Interviewer: This site on the phosphohistidine phosphatase SixA, from Oceanospirillales, mixes charges of both signs with histidines and nonpolar patches, largely on loops. How does a binder compensate polar groups for the water it displaces?

The target sequence is: MKLFVMRHGQAEAYAASDEQRVLTEEGREEVARVAQSLIGVKLDGILCSPYQRARETAAIVAGVHGGGLTPKVVDGFTPDSAPREAVGQLPEEGVWLLVSHMPLVSRLTGLLVDSHEHAGPGFNTGMITELDMDYPAAGMAWLKKTFRP

The starting 92-residue minibinder is: SKREKAFELADRIEEYLKEKGFGNRPYISVSRGEDYQIIWAQFGEGSKESLLKALKELYDKEKDEENKEMIKNVMDYVEKNWDEIEENYKNS

The two are predicted to dock like this:
Amino acid sequence: MKLFVMRHGQAEAYAASDEQRVLTEEGREEVARVAQSLIGVKLDGILCSPYQRARETAAIVAGVHGGGLTPKVVDGFTPDSAPREAVGQLPEEGVWLLVSHMPLVSRLTGLLVDSHEHAGPGFNTGMITELDMDYPAAGMAWLKKTFRP
Amino acid sequence: SKREKAFELADRIEEYLKEKGFGNRPYISVSRGEDYQIIWAQFGEGSKESLLKALKELYDKEKDEENKEMIKNVMDYVEKNWDEIEENYKNS
């Protein structure tokens, strides 16, 4: 299984609620730029958090990628989600993109690569990590490459 | 191990900062090495001064020398990287 873990693009600081914060125009542009790095990757699907900024990021990536994918919203990938529960919601096979938030993207990467949620890299907005693993479990992954806008 | 102790302290610092009103998403990432350096941190609402004051209170109450050193490393990271910390919170 291959997992691309992505932090959403730059978002507006304010909205009626945190869940409703949308991407800035700069955020949309940076997402479109980094999504170019996924062209030629045969993705089986895109997963995203229910928060607007993650859904918008996923939609832009789907559009740039051109594979006809519709992002699937999954409740377990919010900023505050427990990383061990998030691991349990990952597909066991295939090539997937997950669009989520700090701190979860770092906690999840740390858990999968180094068996600990405090060992993950920092993510700037739009950053993607490429992880290879036989199946999603603590310590089972290798960090292959990092992509930045 | 020292590394596991640093991870447990990271959890304690995050919970302390949540209780002090710095938001729901404080996070500390720790190096893979045996020196448990801070490689990334994200904190909540508040000023640099209020955050450092809260960390200093935690530092002053701590009795374990290794834990005090970790708290000091977090304080030093905040001093050095405040502009990045503030920007990262706004985008979380």

Designer: We can explore that by comparing each variant with the incumbent, the best design so far, from which it is made. All structures and outcomes here are computed, and none is confirmed by experiment.

Interviewer: In the binder's first strand, Ile28 makes a backbone hydrogen bond to target His118. If I introduce Ile28Pro, does predicted binding go down?

Designer: Yes, it drops, so Ile28 stays. That bond survives, but binder Asp11, Arg32 and Trp40 lose some packing. Proline may distort the strand.

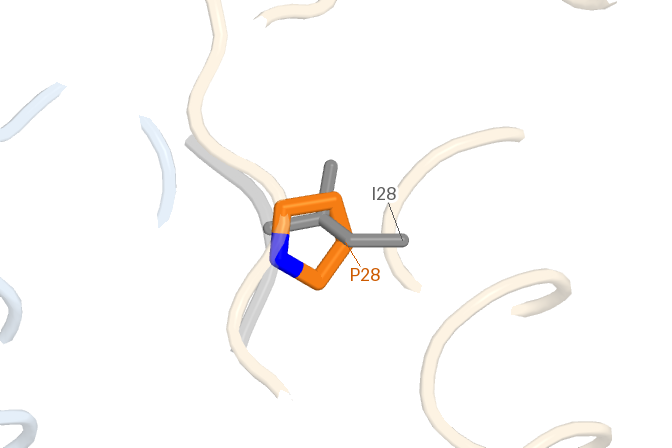
Ile28Pro, with no target residue near enough to draw; close-ups show old side chains gray, new ones orange and target residues blue. Only one of the repeated predictions is pictured each time, with dashes for its possible hydrogen bonds; the text goes by what most predictions agree on, which may be fewer bonds.

Interviewer: Binder Tyr27 lies against target Met102, Pro103, Ser106 and Arg107, hydrogen bonding to Ser106 and the Glu117 backbone. Binder Trp40 covers target Met102 and Gly122, while Lys90's backbone bonds to target Arg21. Is the Tyr27Phe, Trp40Phe, Lys90Arg variant predicted to bind more strongly?

Designer: Yes, it appears to, and becomes the incumbent. Both phenylalanines keep the packing, and Arg90 adds contact with target Ala13. The tyrosine's lost hydrogen bonds seem dispensable, though no single substitution can take the credit.

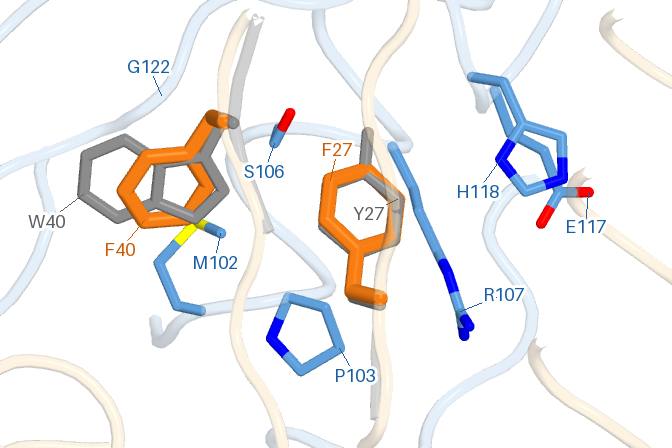
Tyr27Phe and Trp40Phe with target Met102, Pro103, Ser106, Arg107 and Gly122.

Interviewer: The binder's loop residue Arg25 pairs with target Asp18 and Asp80, Ser29 bonds to the target backbone at His118 and Gly120, and Arg90 meets target Ala13 and Arg21. Estimate whether Arg25Lys, Ser29Tyr and Arg90Glu improve, impair or maintain binding.

Designer: They likely impair it greatly. No reliable bound arrangement emerges, so contacts cannot tell us why.

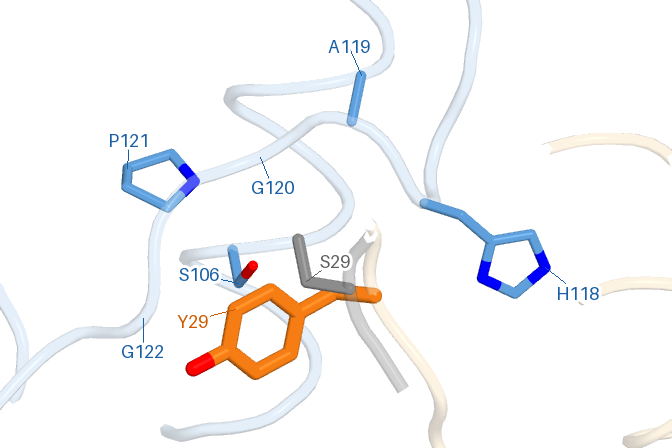
Ser29Tyr with target Ser106, His118 and Gly120.

Interviewer: Binder Lys5 has no stable partner, Phe40 covers target Met102 and Gly122, and Asn88 hydrogen bonds to target Arg7. With Lys5Arg, Phe40Trp and Asn88Asp, does modelled binding go down?

Designer: No, it holds steady, and the incumbent stays. Arg5 finds no partner, Trp40 adds target Phe123 and Asp88 forms a salt bridge with target Arg7, without net benefit.

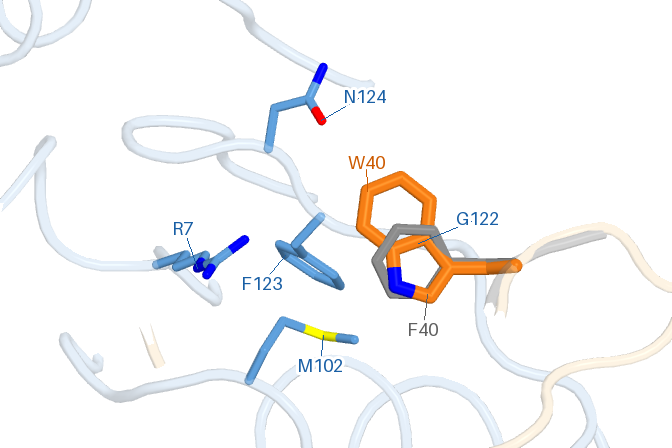
Phe40Trp with target Met102, Gly122 and Phe123.

Interviewer: Phe7, in the binder's first helix, rests against target His116, His118 and Ala119. Is Phe7Ser predicted to bind more strongly?

Designer: Yes, it appears stronger and is carried forward. Ser7 touches only His118, while binder Arg3 reaches His116. Removing the ring may let the helix settle better, although some hydrogen bonds near the binder's tail disappear.

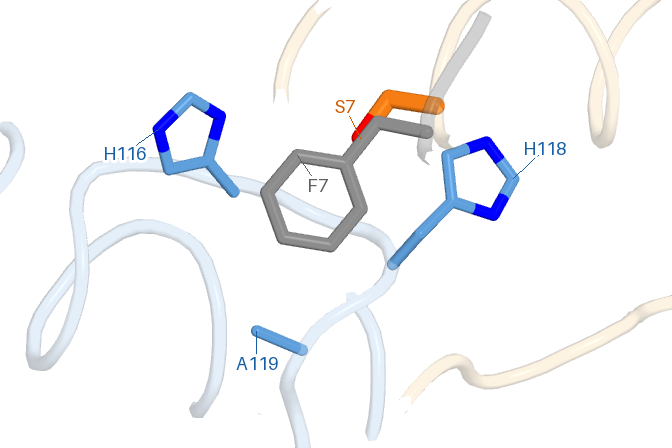
Phe7Ser with target His116, His118 and Ala119.

Interviewer: Binder Glu4 grazes target His116, Asp11 bonds to target His118 near Glu117, and Arg25 bridges the two target aspartates. What is your estimate for Glu4Leu, Asp11Asn and Arg25Lys?

Designer: They likely impair binding severely, and the complex becomes uncertain. Both variants containing Lys25 fare badly, hinting that charge alone cannot replace arginine, but neither isolates it.

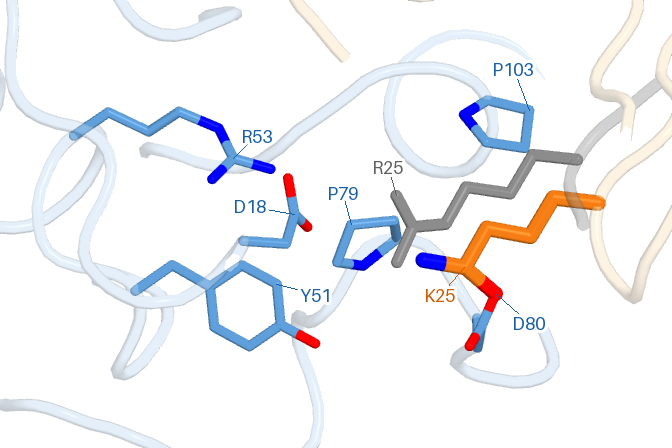
Arg25Lys with target Asp18, Arg53, Pro79 and Asp80.

Interviewer: Binder Asn88's backbone bonds to target Arg7, and the terminal Ser92 contacts target His8, Arg53, Pro79 and Met102. If I introduce Asn88Asp and Ser92Asp, does predicted binding fall?

Designer: No, it goes up, and both are kept. Each aspartate pairs with target Arg7, and binder Asn91 engages target Gln10 and Ala11. Carboxylates plausibly suit this basic pocket, though Asp88 brings no net gain in its earlier combination.

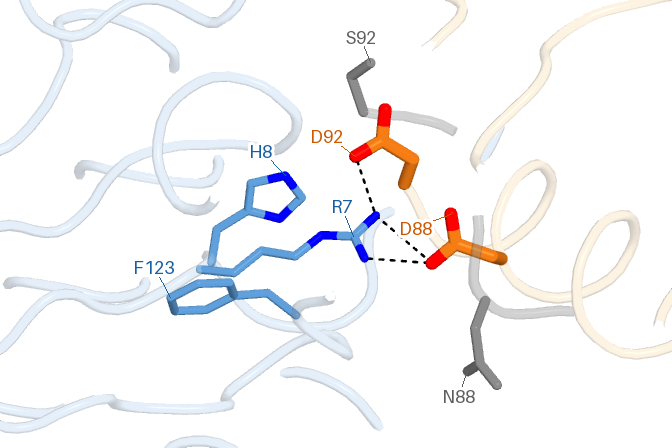
Ser92Asp and Asn88Asp with target Arg7, His8 and Phe123, the old binder overlaid on the new pose.

Interviewer: The binder's loop residue Asn24 makes no lasting contact. Is Asn24Asp predicted to bind more strongly?

Designer: No, it appears comparable, so Asn24 stays. The aspartate also lacks a partner, which probably explains the indifference.

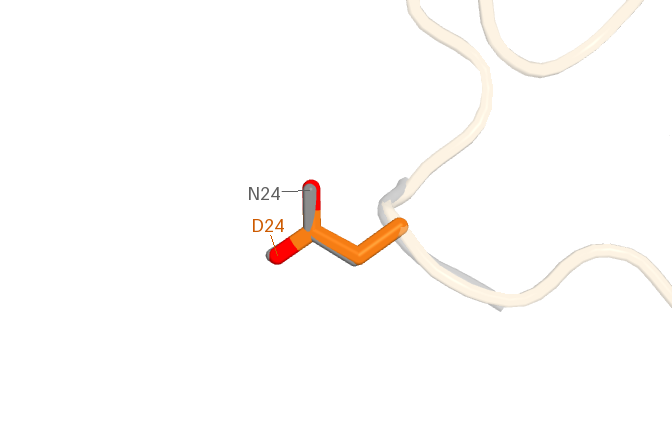
Asn24Asp, with no target residue near enough to draw.

Interviewer: Binder Glu4 and Ile28 brush target His116 and His118 respectively, and Asp88 pairs with target Arg7. Estimate the effect of Glu4Gln, Ile28Leu and Asp88Arg.

Designer: They likely impair binding badly, leaving no dependable placement. Repulsion between Arg88 and target Arg7 is one possible cause.

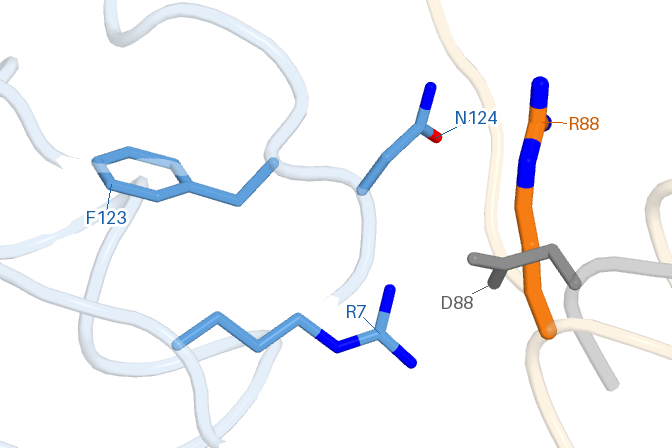
Asp88Arg with target Arg7, Phe123 and Asn124.

Interviewer: Binder Arg3 leans on target His116, Glu14 engages target Arg107 and His118, and Ile39 skims target Ala119 and Gly120. With Arg3Lys, Glu14Asp and Ile39Leu, does computed binding go down?

Designer: Yes, sharply. Yet Lys3 and Asp14 keep those partners, and Lys3 adds target Asp114. Leu39 loses touch and binder Asn91 loses its bond to target Gln10, but that hardly explains so large a drop.

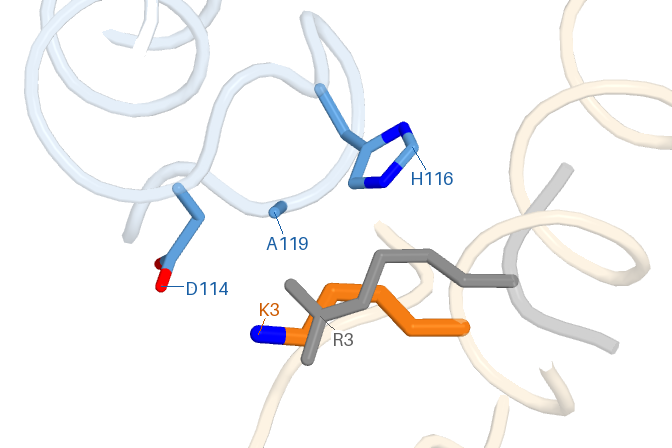
Arg3Lys with target Asp114, His116 and Ala119.

Interviewer: Binder Asp11 hydrogen bonds to target His118, and Asn91 to target Gln10 and Ala11. Is the Asp11Tyr, Asn91Tyr variant predicted to bind more strongly?

Designer: No, it appears far weaker. The backbone bond to Ala11 persists, but the rings meet His118 and Gln10 without hydrogen bonding. Packing seems a poor replacement at one or both sites.

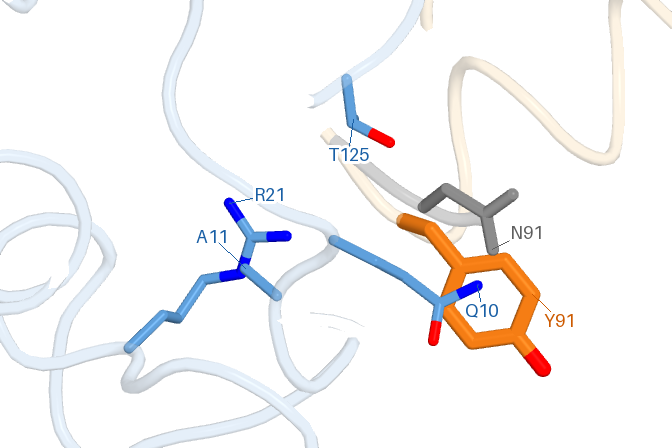
Asn91Tyr with target Gln10, Ala11, Arg21 and Thr125.

Interviewer: Binder Ser7 touches target His118, Gln42 touches target Met102, and Asp92 holds target Arg7, Arg21 and Arg53. Would Ser7Phe, Gln42Met and Asp92Pro improve, impair or maintain binding?

Designer: They likely impair it heavily. Phe7 regains its contacts as binder Arg3 leaves target His116, Met42 has no stable partner, and Pro92 cannot form the salt bridge. Undoing parts of earlier gains probably contributes.

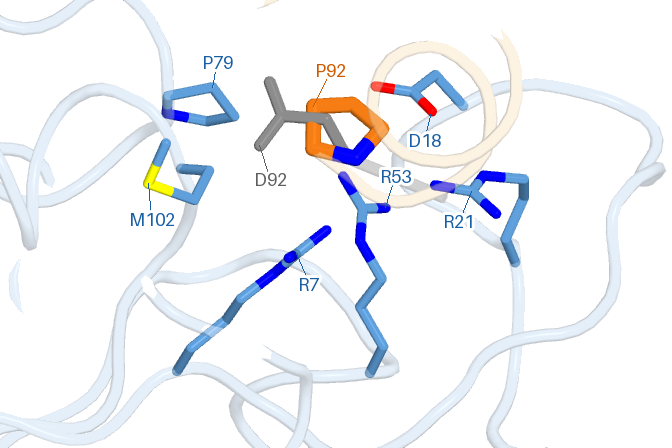
Asp92Pro with target Arg7, Arg21, Arg53 and Pro79, the old binder overlaid on the new pose.

Interviewer: Binder Arg3 contacts target His116, while Arg32 and Asp88 pair with target Asp114 and Arg7. If I introduce Arg3Met, Arg32Tyr and Asp88Tyr, does expected binding drop?

Designer: Yes, steeply. Met3 keeps His116, but the tyrosines shift to target Ala119 and Asn124. Losing the salt bridges is a likely cause.

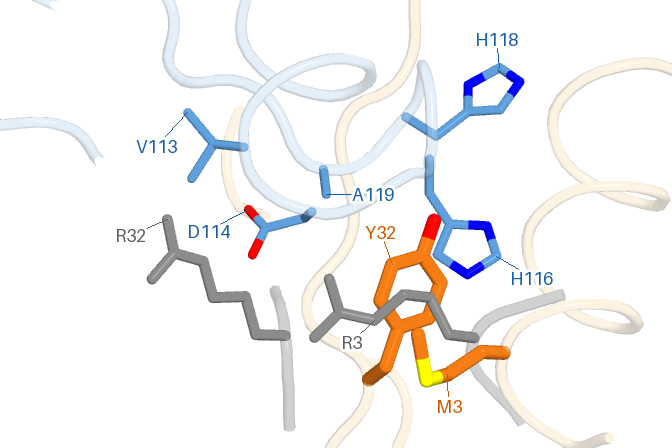
Arg3Met and Arg32Tyr with target Asp114, His116 and Ala119.

Interviewer: Besides bridging target Asp18 and Asp80, binder Arg25 lies along target Pro79 and Pro103. Is Arg25Gly predicted to bind more strongly?

Designer: No, it appears much weaker. Glycine holds none of those partners, and some contacts elsewhere loosen. This substitution isolates the arginine, whose reach and broad charged tip probably anchor the loop.

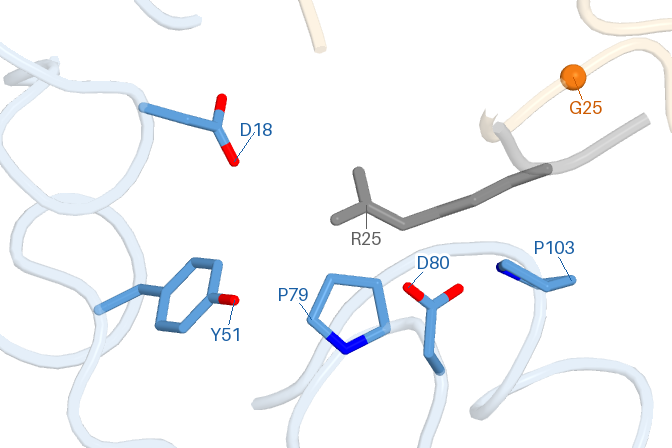
Arg25Gly with target Asp18, Pro79, Asp80 and Pro103.

Interviewer: On the binder's strands, Ser29 bonds to the target backbone at His118 and Gly120, Ile39 skims that loop, and Gln42 meets target Met102. Estimate the effect of Ser29Gly, Ile39Thr and Gln42Met.

Designer: They likely improve binding, giving a new incumbent. Gly29 only grazes His118, Thr39 has no lasting contact, and Met42 rests on Met102. Binder Phe27 loses some packing, but Ser7 and Val30 gain contacts with target His118, and Phe40 with target Pro121. Glycine may make room for that loop, though it is not tested alone.

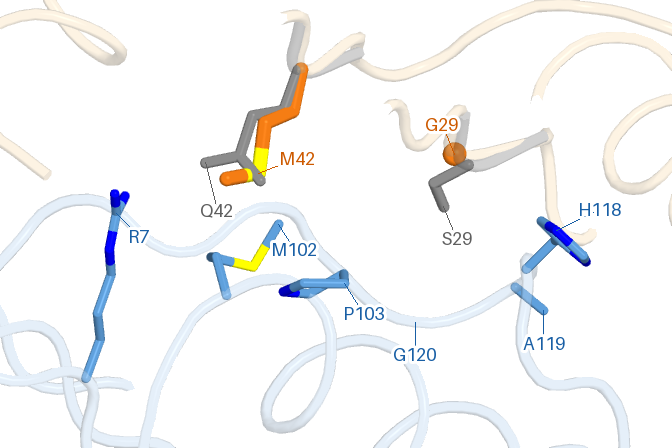
Gln42Met and Ser29Gly with target Met102, His118 and Gly120.

Interviewer: Binder Arg25 and Asp88 retain their salt bridges, and Phe27 touches target Pro103, Arg107 and His118. With Arg25Asp, Phe27Tyr and Asp88Gln, does predicted binding go down?

Designer: Yes, a long way. Tyr27 regains target Met102 and Ser106, but Asp25 and Gln88 form no salt bridges. Placing an acid against target Asp80 probably adds repulsion.

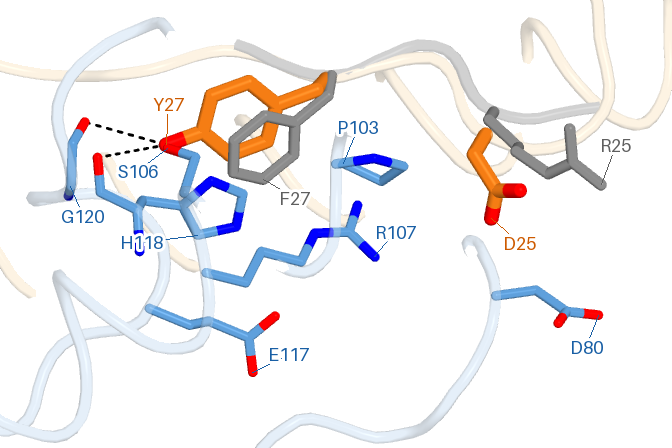
Phe27Tyr and Arg25Asp with target Asp80, Pro103, Ser106 and Arg107.

Interviewer: Binder Asp11 and Glu14 hydrogen bond to target His118, and Asp88 pairs with target Arg7. Would Asp11Asn, Glu14Leu and Asp88Thr improve, impair or maintain binding?

Designer: They likely impair it greatly, with no trustworthy complex to inspect. Removing carboxylates may loosen both patches at once.

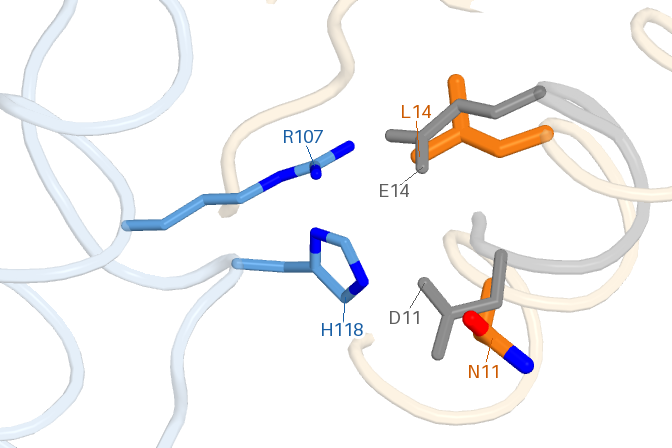
Asp11Asn and Glu14Leu with target Arg107 and His118.

Interviewer: Which design comes out best overall?

Designer: The one carrying Phe7Ser, Tyr27Phe, Ser29Gly, Ile39Thr, Trp40Phe, Gln42Met, Asn88Asp, Lys90Arg and Ser92Asp. It is predicted to bind far better than the start, with a confidently modelled interface.

Its sequence is: SKREKASELADRIEEYLKEKGFGNRPFIGVSRGEDYQITFAMFGEGSKESLLKALKELYDKEKDEENKEMIKNVMDYVEKNWDEIEEDYRND

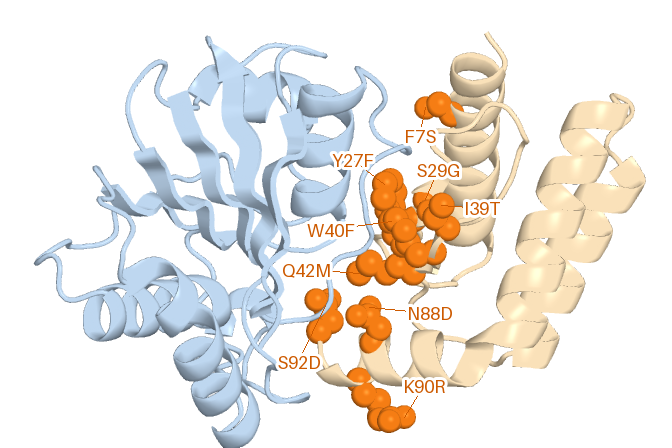
The final complex, with the target pale blue, the binder pale orange and side chains that differ from the start as orange spheres.

Interviewer: So what does this target want from a binder?

Designer: The predictions favor arginine at binder position 25, spanning target Asp18 and Asp80. They also favor an acidic tail, with Asp88 and Asp92 facing target Arg7 and Asn91 bonding to target Gln10. Target His118 suits a small serine at binder position 7 alongside Asp11 and Glu14, while binder Arg3 and Arg32 pair with target Asp114. On the strands, Phe27, Phe40 and Met42 cover the patch around target Met102 and Pro103, with glycine at binder position 29.

Many of these preferences rest on grouped substitutions. The clearest things to avoid are glycine at 25, proline at 28 and phenylalanine at 7. More tentatively, the predictions favor keeping charged pairs and the hydrogen bonds to target His118 and Gln10 over trading them for bulky rings.